# Side-chain changes in a minibinder against an IPExxxVDY family protein

The target, an IPExxxVDY family protein: MAIHRLDLDEFDEIDYYLMAIHTSLEDYRLAYFINKKLPVNLSKSKNEIHAQTKEGEANFSRFYYYDIDKAVSWNLIQNKNEIISVSTNDFQNLFSNEKSEISTTIHLLPEFKKVDFFLKIDNSSEAINFSDIQQKLNTIESIAAIYAVDINKIKSKNNLIF

The starting minibinder, 76 residues long: QSYEERYKGDPEFGRRAAAVIRRLLEENPEARRLLKEFMGEDWSDDQYIDILVNNMKVKPGMSDEEIREFVLRLIQ

The target site includes strand residues His22, Ala144, Ala145 and Tyr147, helix residues Asn138 and Lys153, and loop residues Lys114 and Lys155. All structures and binding outcomes here are computed, not measured.

Each variant is built on the best design so far and compared with it. Initially that is the starting design, which cannot be placed reliably on the target.

## 1. I51F

Binder Ile51 sits in helix 4, its contacts unknown. Does I51F make a better or a worse predicted binder?

A worse one. Placement remains uncertain, so no contact explains the cost of the larger, aromatic side chain.

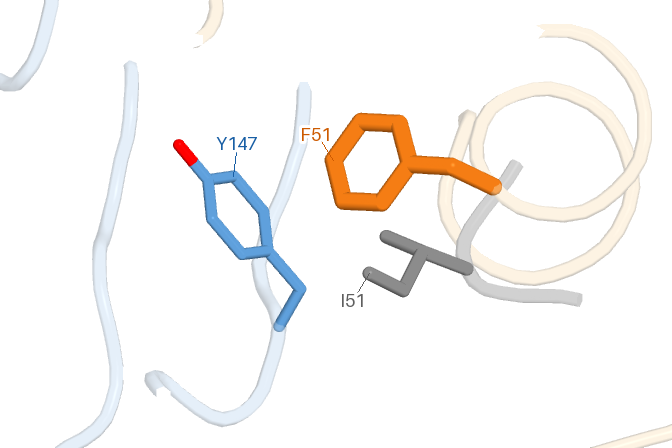
I51F is shown near target Tyr147, with the old side chain gray, the new one orange and target residues blue. Here and below, any dashes link polar atoms that lie close in one sampled model; the discussion ignores those that don't recur across predictions.

## 2. N55F

Binder Asn55 is a loop residue with no established partner. Is N55F a predicted gain, loss or wash?

A loss. The binding geometry is still unresolved, though the ring may lack hydrogen bonding that this position needs.

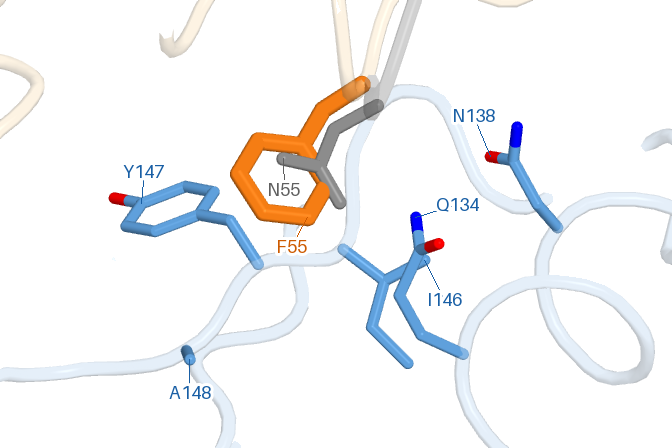
N55F is shown with target Gln134, Asn138 and Tyr147.

## 3. M39L

Binder Met39 lies in helix 3, its contacts also unknown. Is the M39L variant expected to bind more tightly or more loosely?

More loosely. It has no dependable placement either. Both residues are hydrophobic, so leucine's branched shape may be the difficulty.

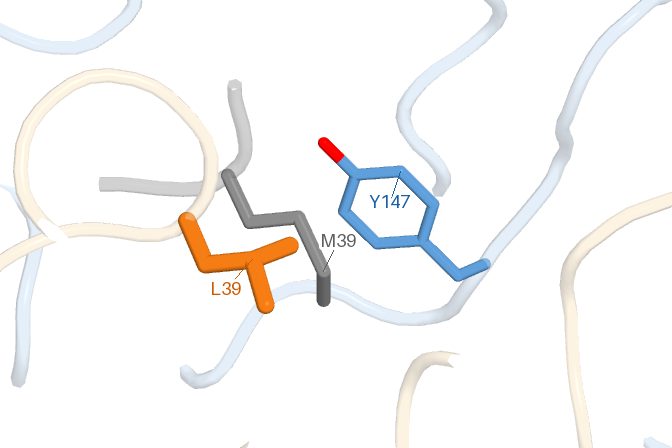
M39L is shown beside target Tyr147.

## 4. N55L

N55L replaces the binder's loop amide, still without known partners, with a similarly sized hydrocarbon. Is predicted binding better or worse?

Worse, so the starting design stays. No contacts can be assigned, but leucine and phenylalanine together suggest that polarity matters here.

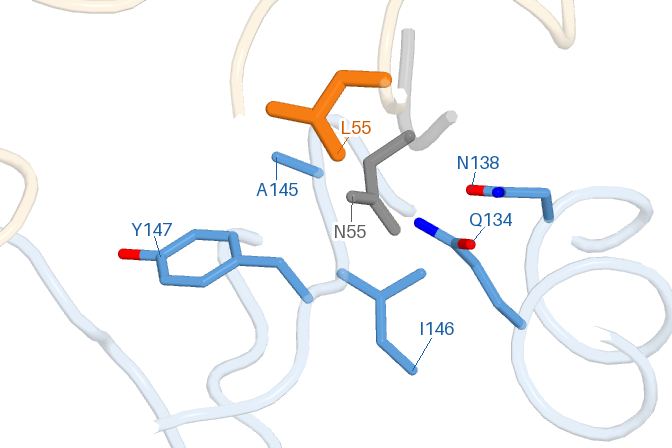
N55L is shown with target Asn138, Ala145 and Tyr147.

## 5. M56G

M56G removes the side chain of binder loop residue Met56, whose contacts are unknown. Is that a computed gain, loss or wash?

A gain, and M56G is carried forward. The binder now takes a well-defined position, with Gly56 grazing target Asn138. Glycine's backbone freedom may help the loop settle.

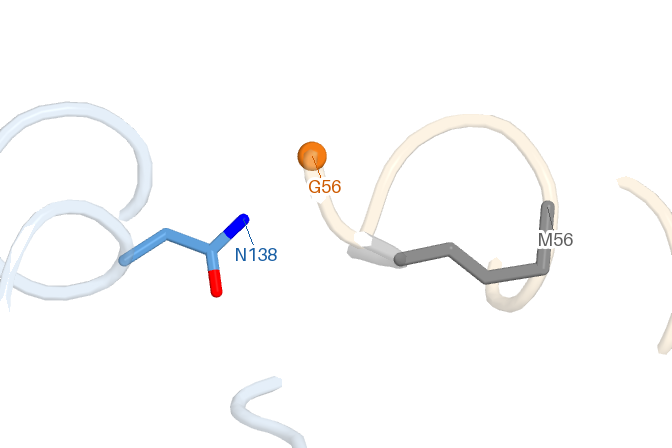
M56G is shown beside target Asn138.

## 6. Q47D

Binder Gln47, in helix 4, hydrogen-bonds to target Lys153. Relative to the best design so far, is modelled binding tighter or looser with Q47D?

Looser. The placement becomes uncertain again. Aspartate could attract lysine, but it is shorter than glutamine and less favorable in a helix, which may outweigh that attraction.

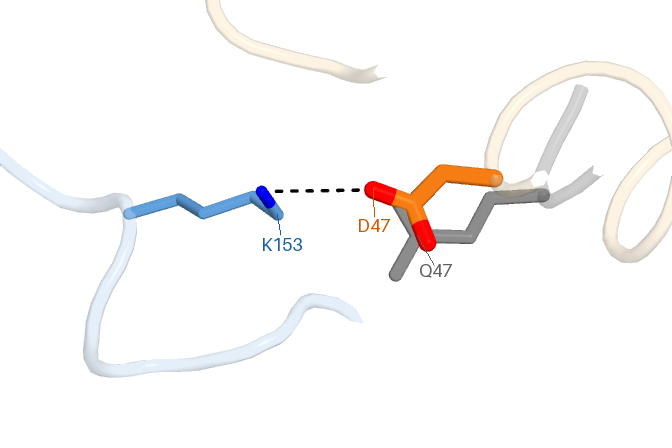
Q47D is shown beside target Lys153.

## 7. Q76A

Gln76, at the binder's C-terminus, has no consistent contact with the target. Does Q76A make a better or a worse predicted binder?

A better one, and the change is kept. Ala76 has no lasting partner either, so contacts do not explain the improvement.

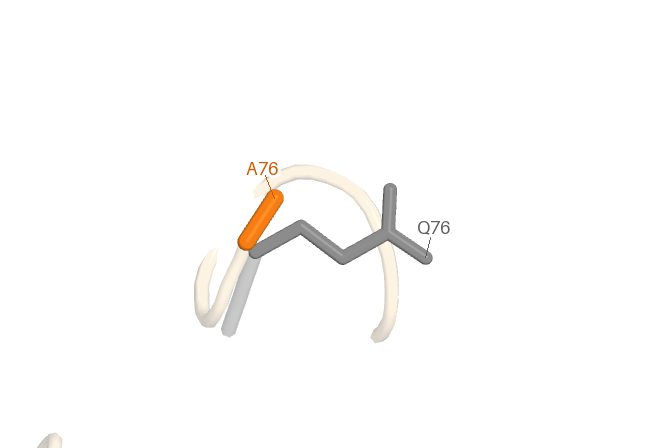
Q76A is shown with no target residue close enough to draw.

## 8. W43M

Binder loop residue Trp43 rests against target Tyr147 and Lys153. Is W43M a predicted gain, loss or wash?

A gain, and it is carried forward. Met43 retains only the Tyr147 contact, and the binder shifts. The backbones of binder Phe38 and Met39 now hydrogen-bond to target His22 and Tyr147 respectively, and binder Glu41 bonds to the backbone of target Asp150.

In exchange, binder Asp42 loses its salt bridge to target Lys155, Gln47 its bond to target Lys153, and Leu74 its packing against target Ala144. The slimmer side chain may permit a fit that is better on balance.

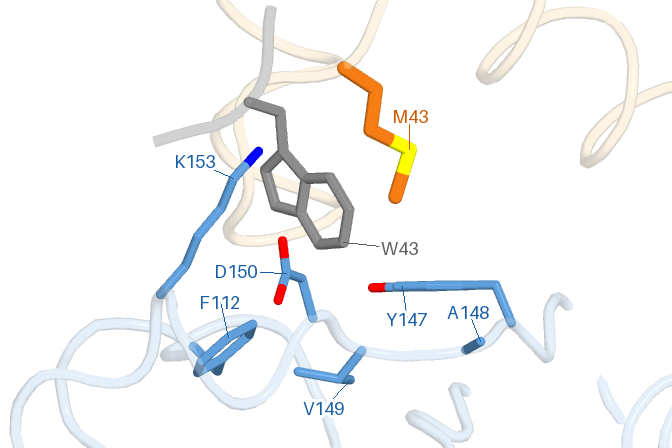
W43M is shown with target Phe112, Tyr147, Asp150 and Lys153.

## 9. Q47D alongside Met43

In this arrangement, binder Gln47 has no regular target partner. Is Q47D now expected to tighten or loosen binding?

To loosen it greatly. Asp47 only brushes target Lys153. Binder Asn55 gains hydrogen bonds to target Asn138 and Ala144, and binder Leu74 meets Ala144 again. However, the recent bonds from binder Met39 and Glu41 disappear, as does Phe38's packing against target Ala145.

Since glutamine has no steady target bond to lose here, aspartate may be disturbing the helix or its seating.

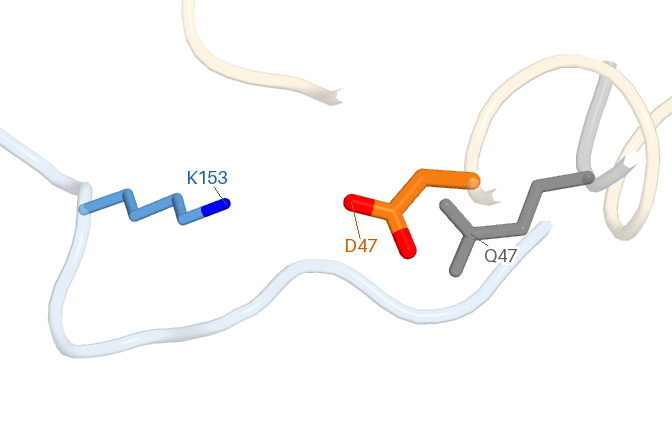
Q47D is shown near target Lys153.

## 10. E5S, N55W and K57L

Binder Glu5, in helix 1, grazes target Gln135, and binder loop residue Asn55 hydrogen-bonds to target Asn138. Nearby, binder Lys57 bonds to the target backbone at Ile140, Glu141 and Ile143 and lies against Ala144. Do E5S, N55W and K57L together make predicted binding better or worse?

Far worse. The binder loses its defined position. Replacing two hydrogen-bonding side chains with hydrophobic ones is a plausible cause, but no single change can be blamed.

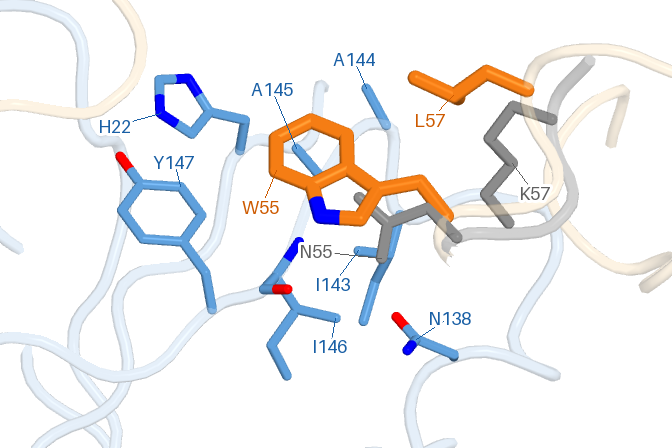
N55W and K57L are laid onto the earlier design's pose, near target Asn138, Ile143 and Ala144.

## 11. M43W, K57Q and V58M

In the binder's loops, Met43 touches target Tyr147, Lys57 has the contacts just described, and Val58 has no stable partner. Are M43W, K57Q and V58M a computed gain, loss or wash?

A gain, and all three are kept. The restored Trp43 lies against target Tyr147, Gln57 only skims target Glu141, Ile143 and Ala144, and Met58 finds no lasting contact.

The binder shifts, giving up the hydrogen bonds from its residues 38, 39 and 41. Target Lys153 now packs against binder Asp42 and bonds to Gln47, while the backbone of binder Asn54 bonds to target Asn138. This rearrangement may explain the gain, which belongs to the changes as a group.

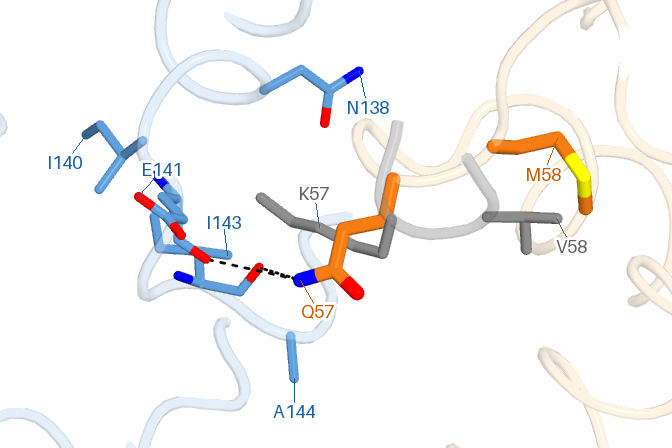
K57Q and V58M are shown with target Glu141, Ile143 and Ala144.

## 12. Q47D alongside Trp43, Gln57 and Met58

Binder Gln47 once more hydrogen-bonds to target Lys153. Is the Q47D variant modelled as tighter or looser than the best design so far?

Much looser. No reliable arrangement emerges. Aspartate is costly whether or not glutamine makes that bond, suggesting that its charge or poor fit to a helix also matters.

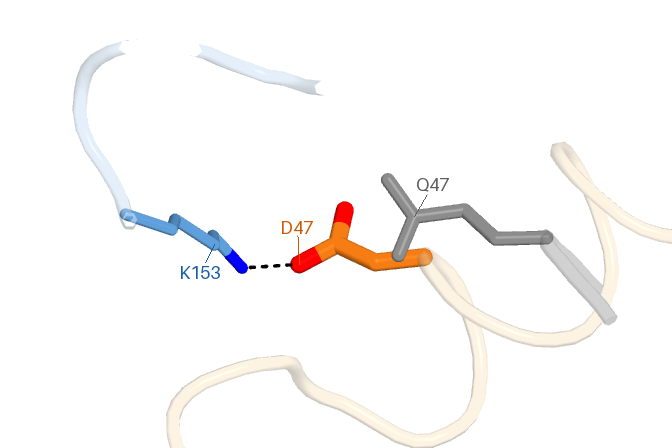
Q47D is shown with target Lys153.

## 13. M39E

Binder Met39 packs from helix 3 against target Tyr147. Does M39E make a better or a worse predicted binder?

A far worse one. It cannot be placed with confidence. Setting a carboxylate against an aromatic ring probably strips away water without offering a compensating partner.

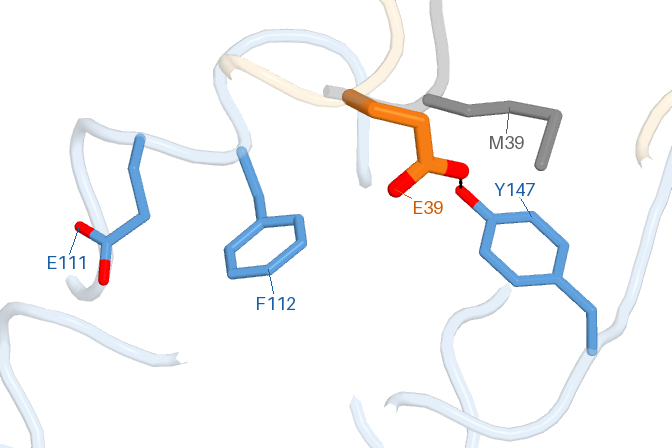
M39E is shown with target Glu111, Phe112 and Tyr147.

## 14. L74I

Binder Leu74, in helix 5, rests against target Ala144. Is L74I a predicted gain, loss or wash?

A large loss. The binding geometry becomes unclear. Isoleucine is the same size but branches nearer the backbone, which may spoil the fit against alanine's small methyl group or within the binder.

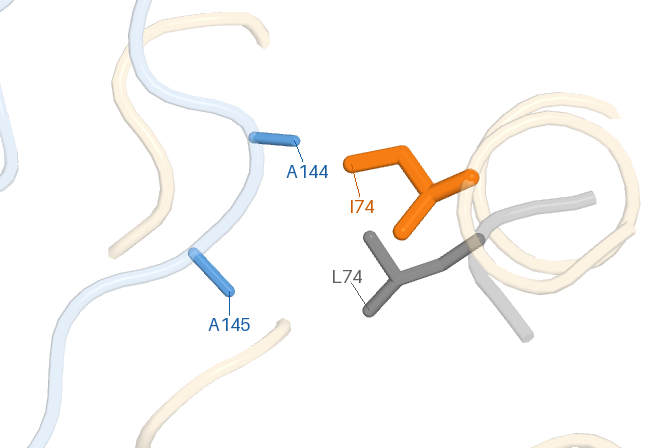
L74I is shown with target Ala144 and Ala145.

## 15. Q1N

Gln1, at the binder's N-terminus, makes no persistent target contact. Is Q1N expected to tighten or loosen binding?

Neither; predicted affinity is about the same, and Gln1 stays. Asn1 also lacks a partner, so shortening this amide probably matters little.

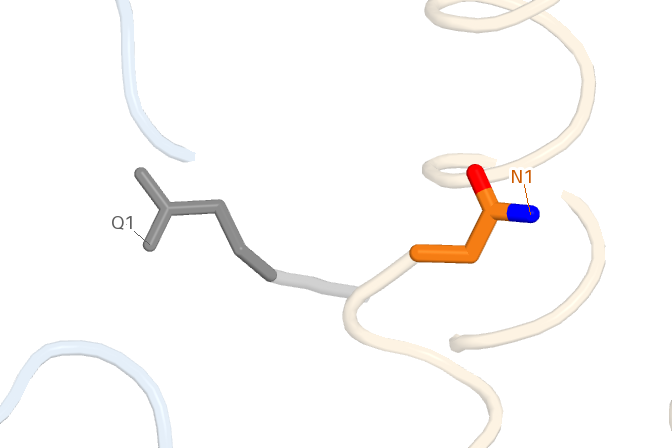
Q1N is shown with the old binder laid onto the new pose and no target residue close enough to draw.

## 16. F38Y

Binder Phe38, in helix 3, nestles against target His22 and Ala145. Does adding a hydroxyl through F38Y make modelled binding better or worse?

Far worse. Tyr38 hydrogen-bonds to target His22 and packs against His22 and Lys114, but leaves Ala145. The new bond apparently cannot repay the loss of a snug nonpolar fit.

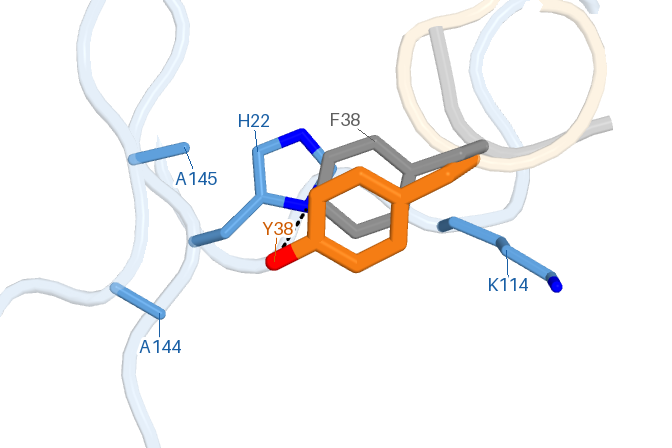
F38Y is shown with target His22, Lys114, Ala144 and Ala145.

## 17. Q47I, N55Y and L74M

Binder Gln47 hydrogen-bonds to target Lys153. Binder Asn55 bonds to the backbone of target Ala144, a residue that binder Leu74 also touches. Are Q47I, N55Y and L74M a predicted gain, loss or wash?

A large loss. The new contacts cannot be resolved. Removing both amides and reshaping a packing residue could each contribute, and their effects cannot be separated.

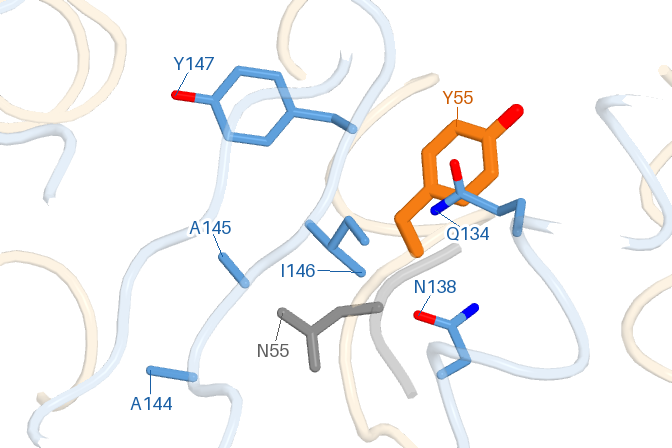
N55Y is laid onto the earlier design's pose, near target Asn138, Ala144 and Tyr147.

## 18. E5K, F38A and Q47L

On the binder, Glu5 now has no regular partner, Phe38 meets target His22 and Ala145, and Gln47 bonds to target Lys153. Is computed binding tighter or looser with E5K, F38A and Q47L?

Much looser. The binder has no trustworthy placement. Losing the ring and the amide is a likely cause, although the charge reversal may contribute.

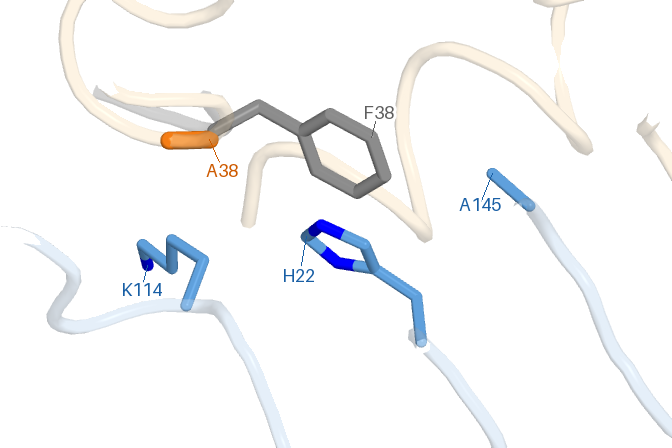
F38A is shown with target His22, Lys114 and Ala145.

## 19. M39F

Binder Met39 lies against target Tyr147, and M39F puts an aromatic ring in its place. Is the predicted binder better or worse?

Far worse. Its position on the target becomes uncertain. With leucine and glutamate also disfavored, this spot seems to need methionine's combination of flexibility, slim shape and nonpolar character.

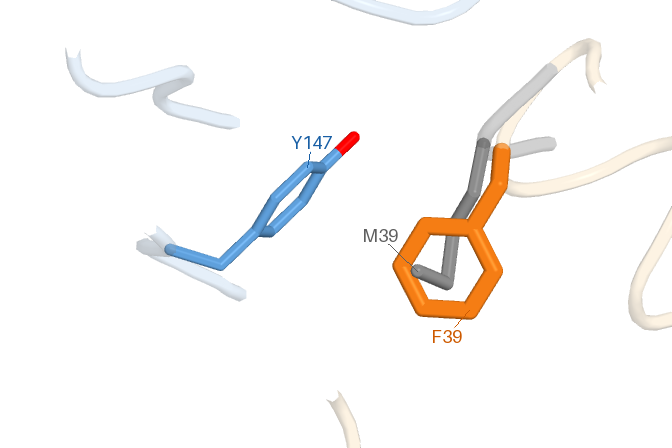
M39F is shown beside target Tyr147.

## The resulting design and what the target wants

The best design overall is variant 11: QSYEERYKGDPEFGRRAAAVIRRLLEENPEARRLLKEFMGEDWSDDQYIDILVNNGQMKPGMSDEEIREFVLRLIA

It differs from the start by M56G, K57Q, V58M and Q76A. Its predicted binding is far better, and its interface is modelled with confidence.

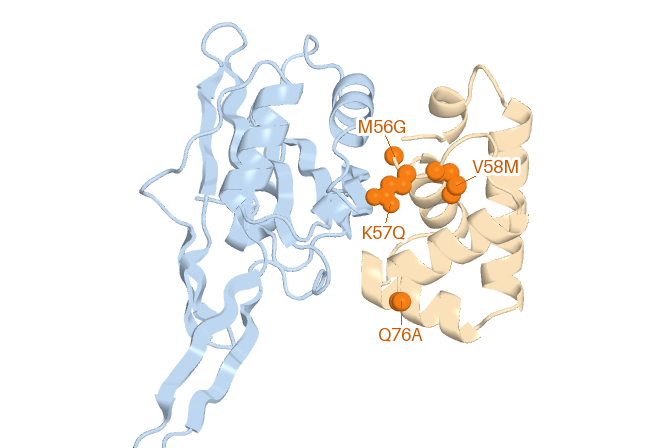
The whole final complex is shown with the target pale blue, the binder pale orange and side chains that differ from the start as orange spheres.

The predictions favor closely fitted nonpolar side chains over the target's strands. Binder Phe38 covers target His22 and Ala145, binder Leu74 meets target Ala144, and binder Met39, Trp43 and Ile51 gather at target Tyr147. Position 43 can also take methionine, depending on the surrounding sequence.

Around this patch, the predictions favor neutral amides at binder positions 47 and 55, bonding to target Lys153 and the Ala144 backbone respectively, and glycine over methionine at 56. Binder Asp42 pairs with target Lys155 and contacts Lys153, binder Glu37 rests against target Lys114, and the backbone of binder Asn54 bonds to target Asn138, though no variant tests these three positions.

The predictions argue against aspartate at binder position 47, hydrophobic replacements at 55 and a negative charge at 39. They also discourage seemingly mild swaps at 38, 39, 51 and 74, where this target appears to need a particular shape as well as a nonpolar surface.